Antibody Fv variants against an Imm33 domain-containing protein

The target is the immunity protein Imm33 domain-containing protein from Pseudomonadota.

Target sequence: MTKKFFLSADQIAPIFPDLGGCLATDRIVVDGQRVGYMYRTKPIRPEDSGWRFFAGDEDEAYMAVQSHHDVYQVNTILNYDPSILPFIDAEIGSKFERDEEGDFVLLDEEA

Starting Fv, numbered sequentially along each chain: VH: QVQLQQSGPRLVRPSQTLSLTCAISGDSLGADLDILSWIRQSPSRGLEWLGRTFAKYPSKNYYAVSVKSRITVNPDTSRNQFTLQLNSVTPEDTALYYCARFTFGFGTDRINYYWGQGTLVTVSS VL: QSALTQPASVSGSPGQSITISCTGTSSELGDYSFVSWYQQHPDKAPKVLLYDGEPASSGVSSRFSGSKSGNTASLTISGLQAEDQADYHCSSTPSLDNTVFGGGTKLTVL

The predicted pose of the binder on its target:
Amino acid sequence: MTKKFFLSADQIAPIFPDLGGCLATDRIVVDGQRVGYMYRTKPIRPEDSGWRFFAGDEDEAYMAVQSHHDVYQVNTILNYDPSILPFIDAEIGSKFERDEEGDFVLLDEEA
Amino acid sequence: QVQLQQSGPRLVRPSQTLSLTCAISGDSLGADLDILSWIRQSPSRGLEWLGRTFAKYPSKNYYAVSVKSRITVNPDTSRNQFTLQLNSVTPEDTALYYCARFTFGFGTDRINYYWGQGTLVTVSS
Amino acid sequence: QSALTQPASVSGSPGQSITISCTGTSSELGDYSFVSWYQQHPDKAPKVLLYDGEPASSGVSSRFSGSKSGNTASLTISGLQAEDQADYHCSSTPSLDNTVFGGGTKLTVL
Repeated sequence: MTKKFFLSADQIAPIFPDLGGCLATDRIVVDGQRVGYMYRTKPIRPEDSGWRFFAGDEDEAYMAVQSHHDVYQVNTILNYDPSILPFIDAEIGSKFERDEEGDFVLLDEEA
Repeated sequence: QVQLQQSGPRLVRPSQTLSLTCAISGDSLGADLDILSWIRQSPSRGLEWLGRTFAKYPSKNYYAVSVKSRITVNPDTSRNQFTLQLNSVTPEDTALYYCARFTFGFGTDRINYYWGQGTLVTVSS
Repeated sequence: QSALTQPASVSGSPGQSITISCTGTSSELGDYSFVSWYQQHPDKAPKVLLYDGEPASSGVSSRFSGSKSGNTASLTISGLQAEDQADYHCSSTPSLDNTVFGGGTKLTVL
């Protein structure tokens, strides 16, 4: 079934269209929430940036529904949350979450 | 209405540092997507992008390969301005220098691109 | 010189259509790179017309349109008017650390 996206196609501006593809959850693209957690992993195909974007409130039950996440252009997610752009060239393996000020911080390598 | 006002010297001696300032009026620096750039223009090379930074994340700097070893772009959100510093200049750096600002805008215009008035800088003995 | 190649000049008559080309390498203008177009009148800063073939703002006339095929982008100006006489520059930003401009095209309206 066709999703009802929070932003329509004509609302997506070409902020930086050359950043490749990514995965994102419906919390962002359907519900209109900003990115709250993001990480960059090894690309699974040439057009994949490796980026994976989450609002941060997705629990296990939410993530178990396969249709709650899909492939998008990074530029599409930029239109939902332009604050991701300064971090978009981070190394593979990087993970970010927002601090209490609402700014993204790099998560340390952890146990 | 947003305006970018440039200031700085018009004559710089070879081997010295070129320093220019771009002041913003009508808006505050530091929105989530607020990209600050310097571009120069000369008859021999046309428009040439020099570098960019993010107003909110000044450690995220990107510089053109041709000037990377000599350039610094610094936001100063407390003074609502940003600067260009170009070290060890030669006559080849003689150009019309522009500051520019890219923001995610209001209303029907989502993307906004603002340019300063330009500063002609001559590098000469 | 610039990284993108444009014709040095083009001309047209009022009411006609003209096209300005912008050519680069595959890394500059390949399948994944998009082109911006700028208009620059004498003694003025460049003004952005198009982002990725779309008008940069609601104030940009629908007479300006853009396309890209292979490593070549094109700006088309239809219904040419005297105020269209200016320099036109193409630009591409294939990555955050690289923005390239064309050498510019002087448009004369005769």

All structures and effects described here are predictions from a structural model, and none has been verified by measurement.

Design 1. Heavy-chain I111Y changes a CDR-H3 residue that rests against target A13 and P14, and light-chain P94N changes a CDR-L3 proline that grazes target D18. With these changes, predicted binding comes out far weaker than for the starting design, which remains the running best. The variant has no reliable bound structure. The tyrosine may be too bulky for the space beside target P14, although a change in CDR-L3 shape could also contribute.

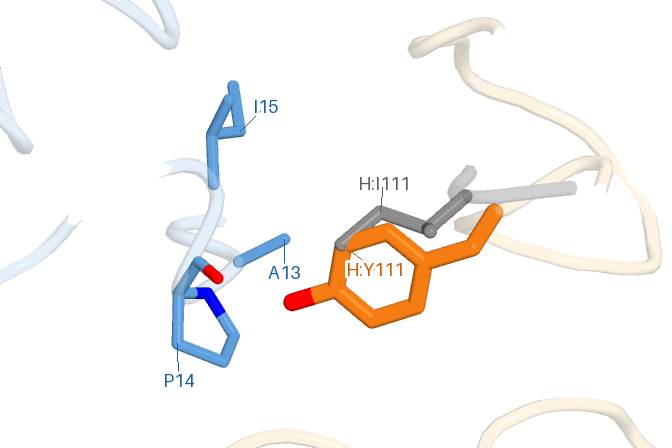
Heavy-chain I111Y overlaid on the earlier pose, with the old side chain in gray, the new one in orange and target A13, P14 and I15 in blue. Each close-up shows one of several predicted models, with close polar atoms joined by dashes; the description keeps to bonds found in a majority of the models.

Design 2. Heavy-chain F104Y adds a hydroxyl to a CDR-H3 ring seated among target I15, N79 and P82. Light-chain L96R replaces a CDR-L3 leucine lying against target F16 and L85. Taken together, the changes appear to disfavor predicted binding strongly, and neither is kept. New contacts cannot be assigned with confidence, but both changes bring polar groups to largely nonpolar surfaces, where shedding water is probably costly.

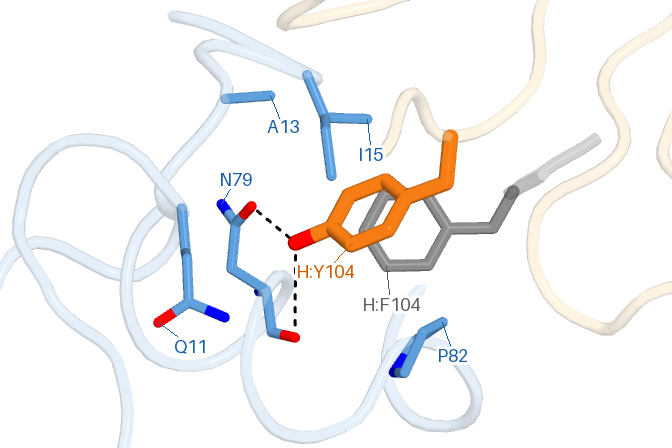
Heavy-chain F104Y with target Q11, A13, I15, N79 and P82.

Design 3. Heavy-chain T108S and R110E in CDR-H3 accompany light-chain E54R in CDR-L2. Of the old residues, only heavy-chain R110 has a steady contact, a hydrogen bond to the backbone of target Q11. This variant is a stronger predicted binder and becomes the running best. Light-chain R54 hydrogen-bonds to the backbone of target I12 and lies against target P14, while heavy-chain E110 loses the bond to target Q11 and heavy-chain S108 only brushes that residue. Nearby, heavy-chain F104 gains target A13, heavy-chain F106 gains target F6 and Y80, and heavy-chain I111 leaves target A13 and P14. The new arginine plausibly helps because, unlike glutamate, it can donate a hydrogen bond to a backbone carbonyl, but its share is not isolated.

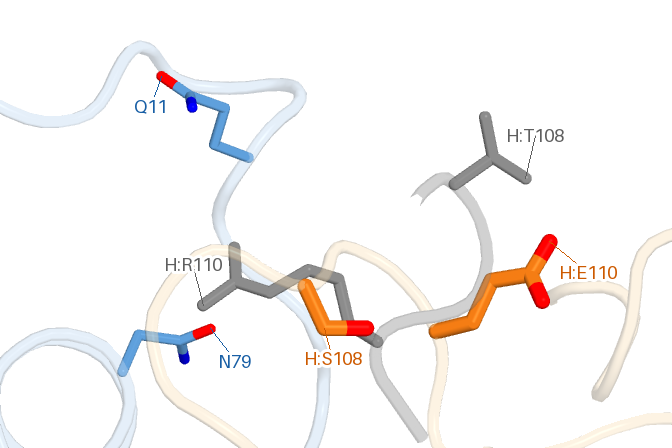
Heavy-chain R110E and T108S with target Q11 and N79.

Design 4. Heavy-chain F54G removes a CDR-H2 ring that covers target L85 and P86, and light-chain T93Y enlarges a CDR-L3 residue touching target F16. The pair greatly weakens predicted affinity and is dropped. No dependable binding mode emerges. Glycine probably leaves a nonpolar patch uncovered, and tyrosine may crowd target F16.

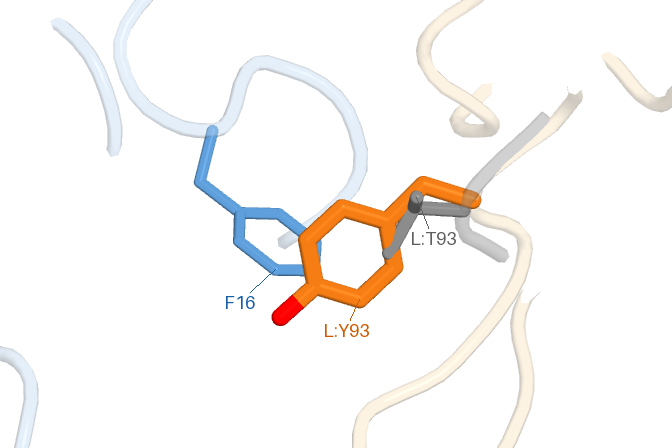
Light-chain T93Y overlaid on the earlier pose, with target F16.

Design 5. Light-chain F34H alters a CDR-L1 ring that contacts target F16 and P17. Light-chain R54M replaces the arginine that meets target P14 and the backbone of target I12. The expected effect is that binding gets weaker, so design 3 remains the running best. Light-chain H34 keeps target P17 and makes a backbone hydrogen bond to target D18, but loses target F16. Light-chain M54 keeps target P14 but lacks the hydrogen bond. Either loss could explain the decline.

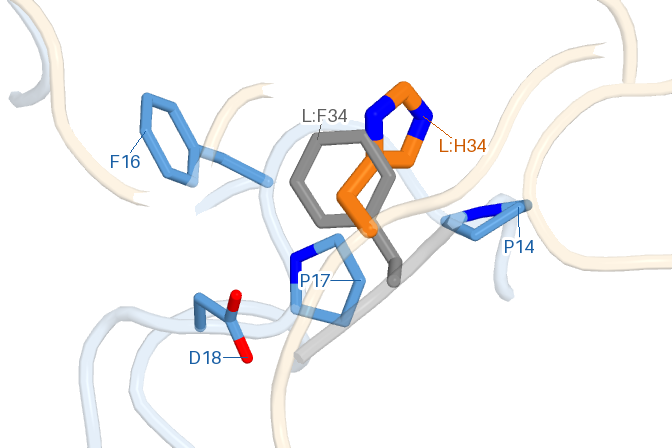
Light-chain F34H with target P14, F16, P17 and D18.

Design 6. Heavy-chain Y57V replaces a CDR-H2 ring lying on target P86 and F87, and heavy-chain F106I replaces a CDR-H3 ring touching target F6, L7 and Y80. With both changes, computed binding comes out stronger, and this design becomes the running best. Heavy-chain V57 keeps the same partners, heavy-chain I106 meets target L7 and P82, and light-chain L96 regains target L85. Heavy-chain D32 leaves target S83, and heavy-chain K56 loses its salt bridge to target D103. The smaller branched side chains may let the loops settle more comfortably, though the contacts do not clearly explain the gain.

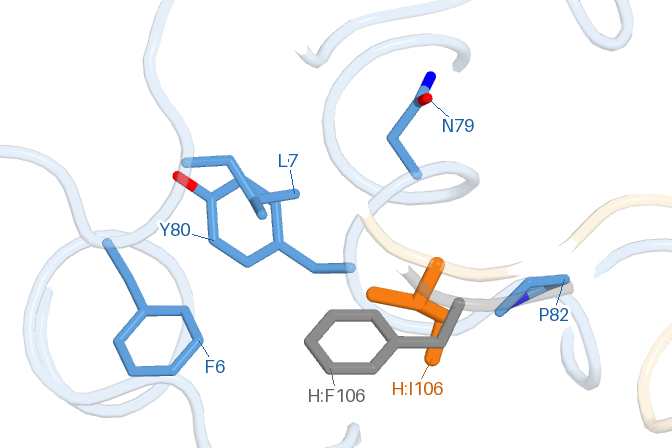
Heavy-chain F106I with target F6, L7, N79, Y80 and P82.

Design 7. Heavy-chain K60R changes a CDR-H2 lysine that lies along target P86 and forms a salt bridge with target D89. Heavy-chain I106L alters the contact with target L7 and P82, and heavy-chain S108Y replaces a serine that skims target Q11, A13 and N79. As a set, the changes appear to disfavor modelled binding heavily and are discarded. The bound arrangement is uncertain. The tyrosine adds the most bulk and may crowd the target, but the two conservative changes cannot be ruled out.

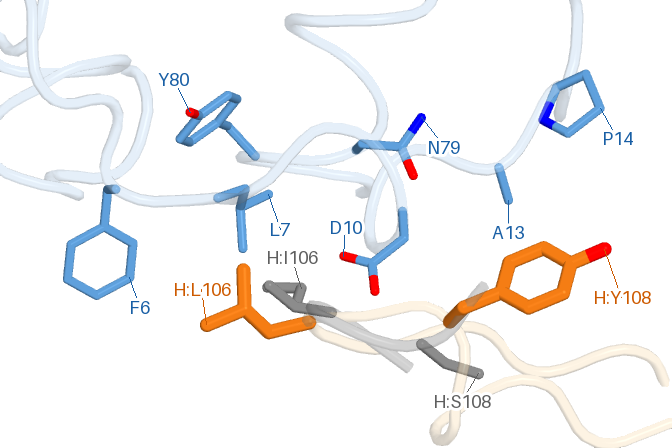
Heavy-chain S108Y and I106L with target F6, L7, D10, A13, P14, N79 and Y80.

Design 8. Heavy-chain L33M changes a CDR-H1 contact with target P82 and L85, and heavy-chain G107P changes a CDR-H3 glycine that brushes target L7 and Q11. Light-chain F34L removes the ring against target F16 and P17. As a variant of the running best, this is a far weaker predicted binder and is not retained. The model cannot place it reliably. Proline may forbid a backbone shape that glycine allows, and the other changes may loosen the nonpolar fit.

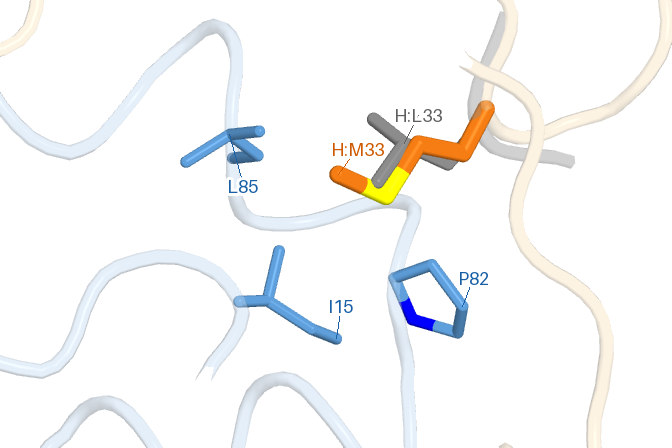
Heavy-chain L33M with target I15, P82 and L85.

Design 9. Heavy-chain I106A shortens the side chain against target L7 and P82. Light-chain S95D replaces a CDR-L3 serine at the edge of target F16, and light-chain L96N replaces the leucine spanning target F16 and L85. The combination sharply weakens computed affinity, leaving design 6 as the running best. No trustworthy complex results. A plausible cause is the loss of hydrophobic contact in both loops, perhaps worsened by added negative charge near an acidic target.

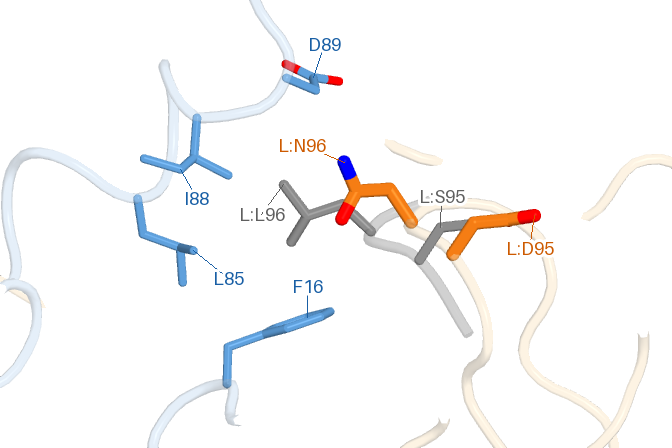
Light-chain L96N and S95D overlaid on the earlier pose, with target F16, L85, I88 and D89.

Design 10. Heavy-chain I35P changes a CDR-H1 residue in marginal contact with target L85, and heavy-chain G107S changes the glycine beside target L7 and Q11. The predicted effect is that binding gets much weaker, and both are set aside. The variant has no well-defined pose, and such faint original contacts do not explain the drop. Disturbed backbone geometry in either loop is a possibility.

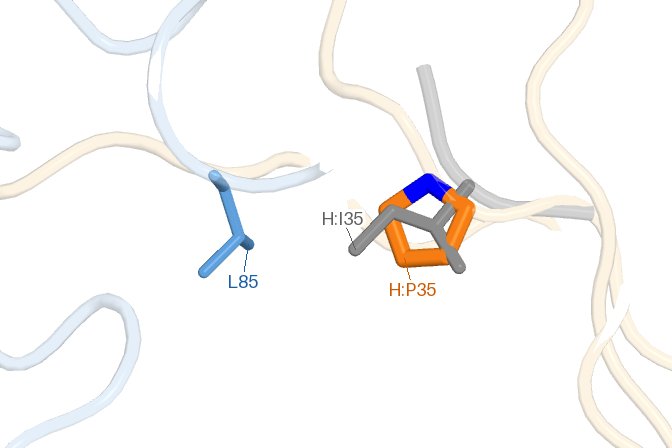
Heavy-chain I35P overlaid on the earlier pose, with target L85.

Design 11. Heavy-chain K60N removes the lysine that meets target P86 and D89. Light-chain Y51E replaces a framework tyrosine that rests on target P14 and hydrogen-bonds to the backbone of target I15. With this pair, predicted binding comes out far weaker than for the running best, which stands. The new contacts are unresolved. Asparagine cannot form a salt bridge, and glutamate probably reproduces neither the ring's packing nor its hydrogen bond.

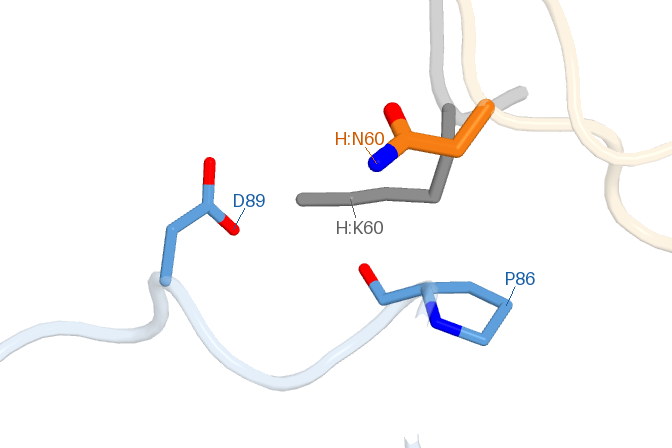
Heavy-chain K60N overlaid on the earlier pose, with target P86 and D89.

Design 12. Heavy-chain D109K reverses the charge of a CDR-H3 residue that lightly touches target D10 and A13. Light-chain P94K replaces the proline near target D18. Together, the changes appear to favor predicted binding, and this design becomes the running best. Heavy-chain K109 lies against target Q11, while light-chain K94 makes no lasting contact. Added positive charge may suit these acidic surroundings even without a salt bridge. The proline is dispensable here, which casts more suspicion on heavy-chain I111Y in design 1.

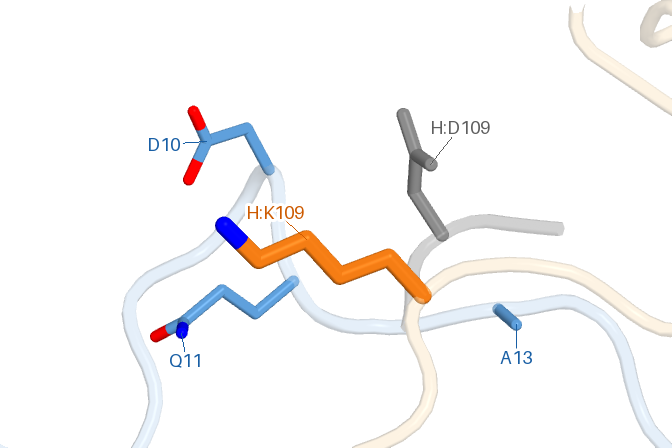
Heavy-chain D109K with target D10, Q11 and A13.

Design 13. Heavy-chain I35S changes the isoleucine bordering target L85, and heavy-chain K60W changes the lysine resting on target P86. The variant is modelled as a far weaker binder than the running best and is not carried forward. Its placement on the target is unreliable. Tryptophan may be too broad for the lysine's site, and serine may deprive CDR-H1 of nonpolar support.

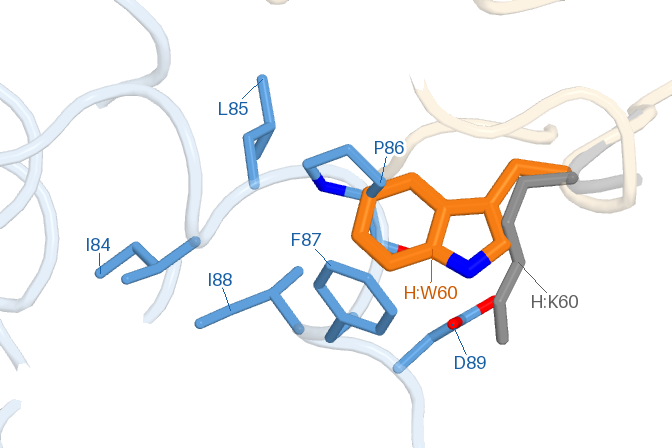
Heavy-chain K60W overlaid on the earlier pose, with target I84 through D89.

Design 14. Heavy-chain K109Q neutralizes the lysine against target Q11. Light-chain Y51F removes the hydroxyl from the tyrosine that covers target P14 and I15 and bonds to the latter's backbone. The pair weakens predicted affinity and is not adopted. Heavy-chain Q109 touches target L7 and Q11 and hydrogen-bonds to the side chain and backbone of target N79, but light-chain F51 loses steady contact. Heavy-chain I111 gains target A13 and light-chain Y32 gains target D18, whereas packing is lost between heavy-chain Y62 and target D89, light-chain F34 and target F16, and light-chain D52 and target P17. Losing the hydroxyl, the positive charge or both probably outweighs the new hydrogen bonds.

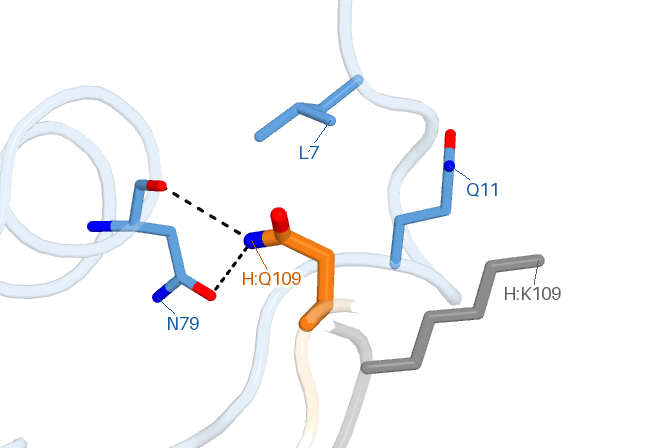
Heavy-chain K109Q with target L7, Q11 and N79.

Design 12 is the best overall, with a confidently modelled interface and far stronger predicted binding than the start. It carries heavy-chain Y57V, F106I, T108S, D109K and R110E, and light-chain E54R and P94K.

Its sequence: VH: QVQLQQSGPRLVRPSQTLSLTCAISGDSLGADLDILSWIRQSPSRGLEWLGRTFAKVPSKNYYAVSVKSRITVNPDTSRNQFTLQLNSVTPEDTALYYCARFTFGIGSKEINYYWGQGTLVTVSS VL: QSALTQPASVSGSPGQSITISCTGTSSELGDYSFVSWYQQHPDKAPKVLLYDGRPASSGVSSRFSGSKSGNTASLTISGLQAEDQADYHCSSTKSLDNTVFGGGTKLTVL

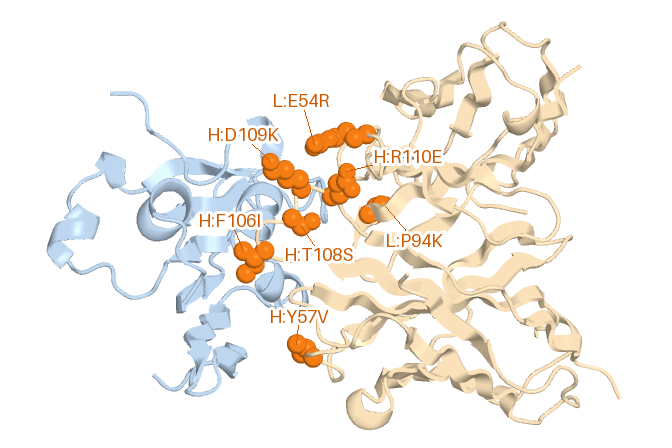
The whole final complex, with the target in pale blue, the binder in pale orange and side chains that differ from the start as orange spheres.

The predictions favor nonpolar cover over the target's loop from A13 to P17 and its helical surface from P82 to F87. The loop takes aromatic rings at heavy-chain F102 and F104 and light-chain F34, with compact light-chain T93 alongside. The helical surface takes heavy-chain L33 and F54 and the branched aliphatic heavy-chain V57 and I106, while light-chain L96 bridges both regions.

Around this core, the favored design has side chains able to hydrogen-bond to exposed backbone: light-chain Y51 to target I15, light-chain R54 to target I12, and heavy-chain Y62 to target P86, with a further bond to target D89. It also has lysine at heavy-chain positions 60 and 109. Because every design combines changes, preferences at single positions remain inferences. Within that limit, the predictions favor keeping polar groups out of the nonpolar contacts, avoiding large rings at heavy-chain 60, 108 and 111 and light-chain 93, and leaving heavy-chain I35, F54 and G107 intact.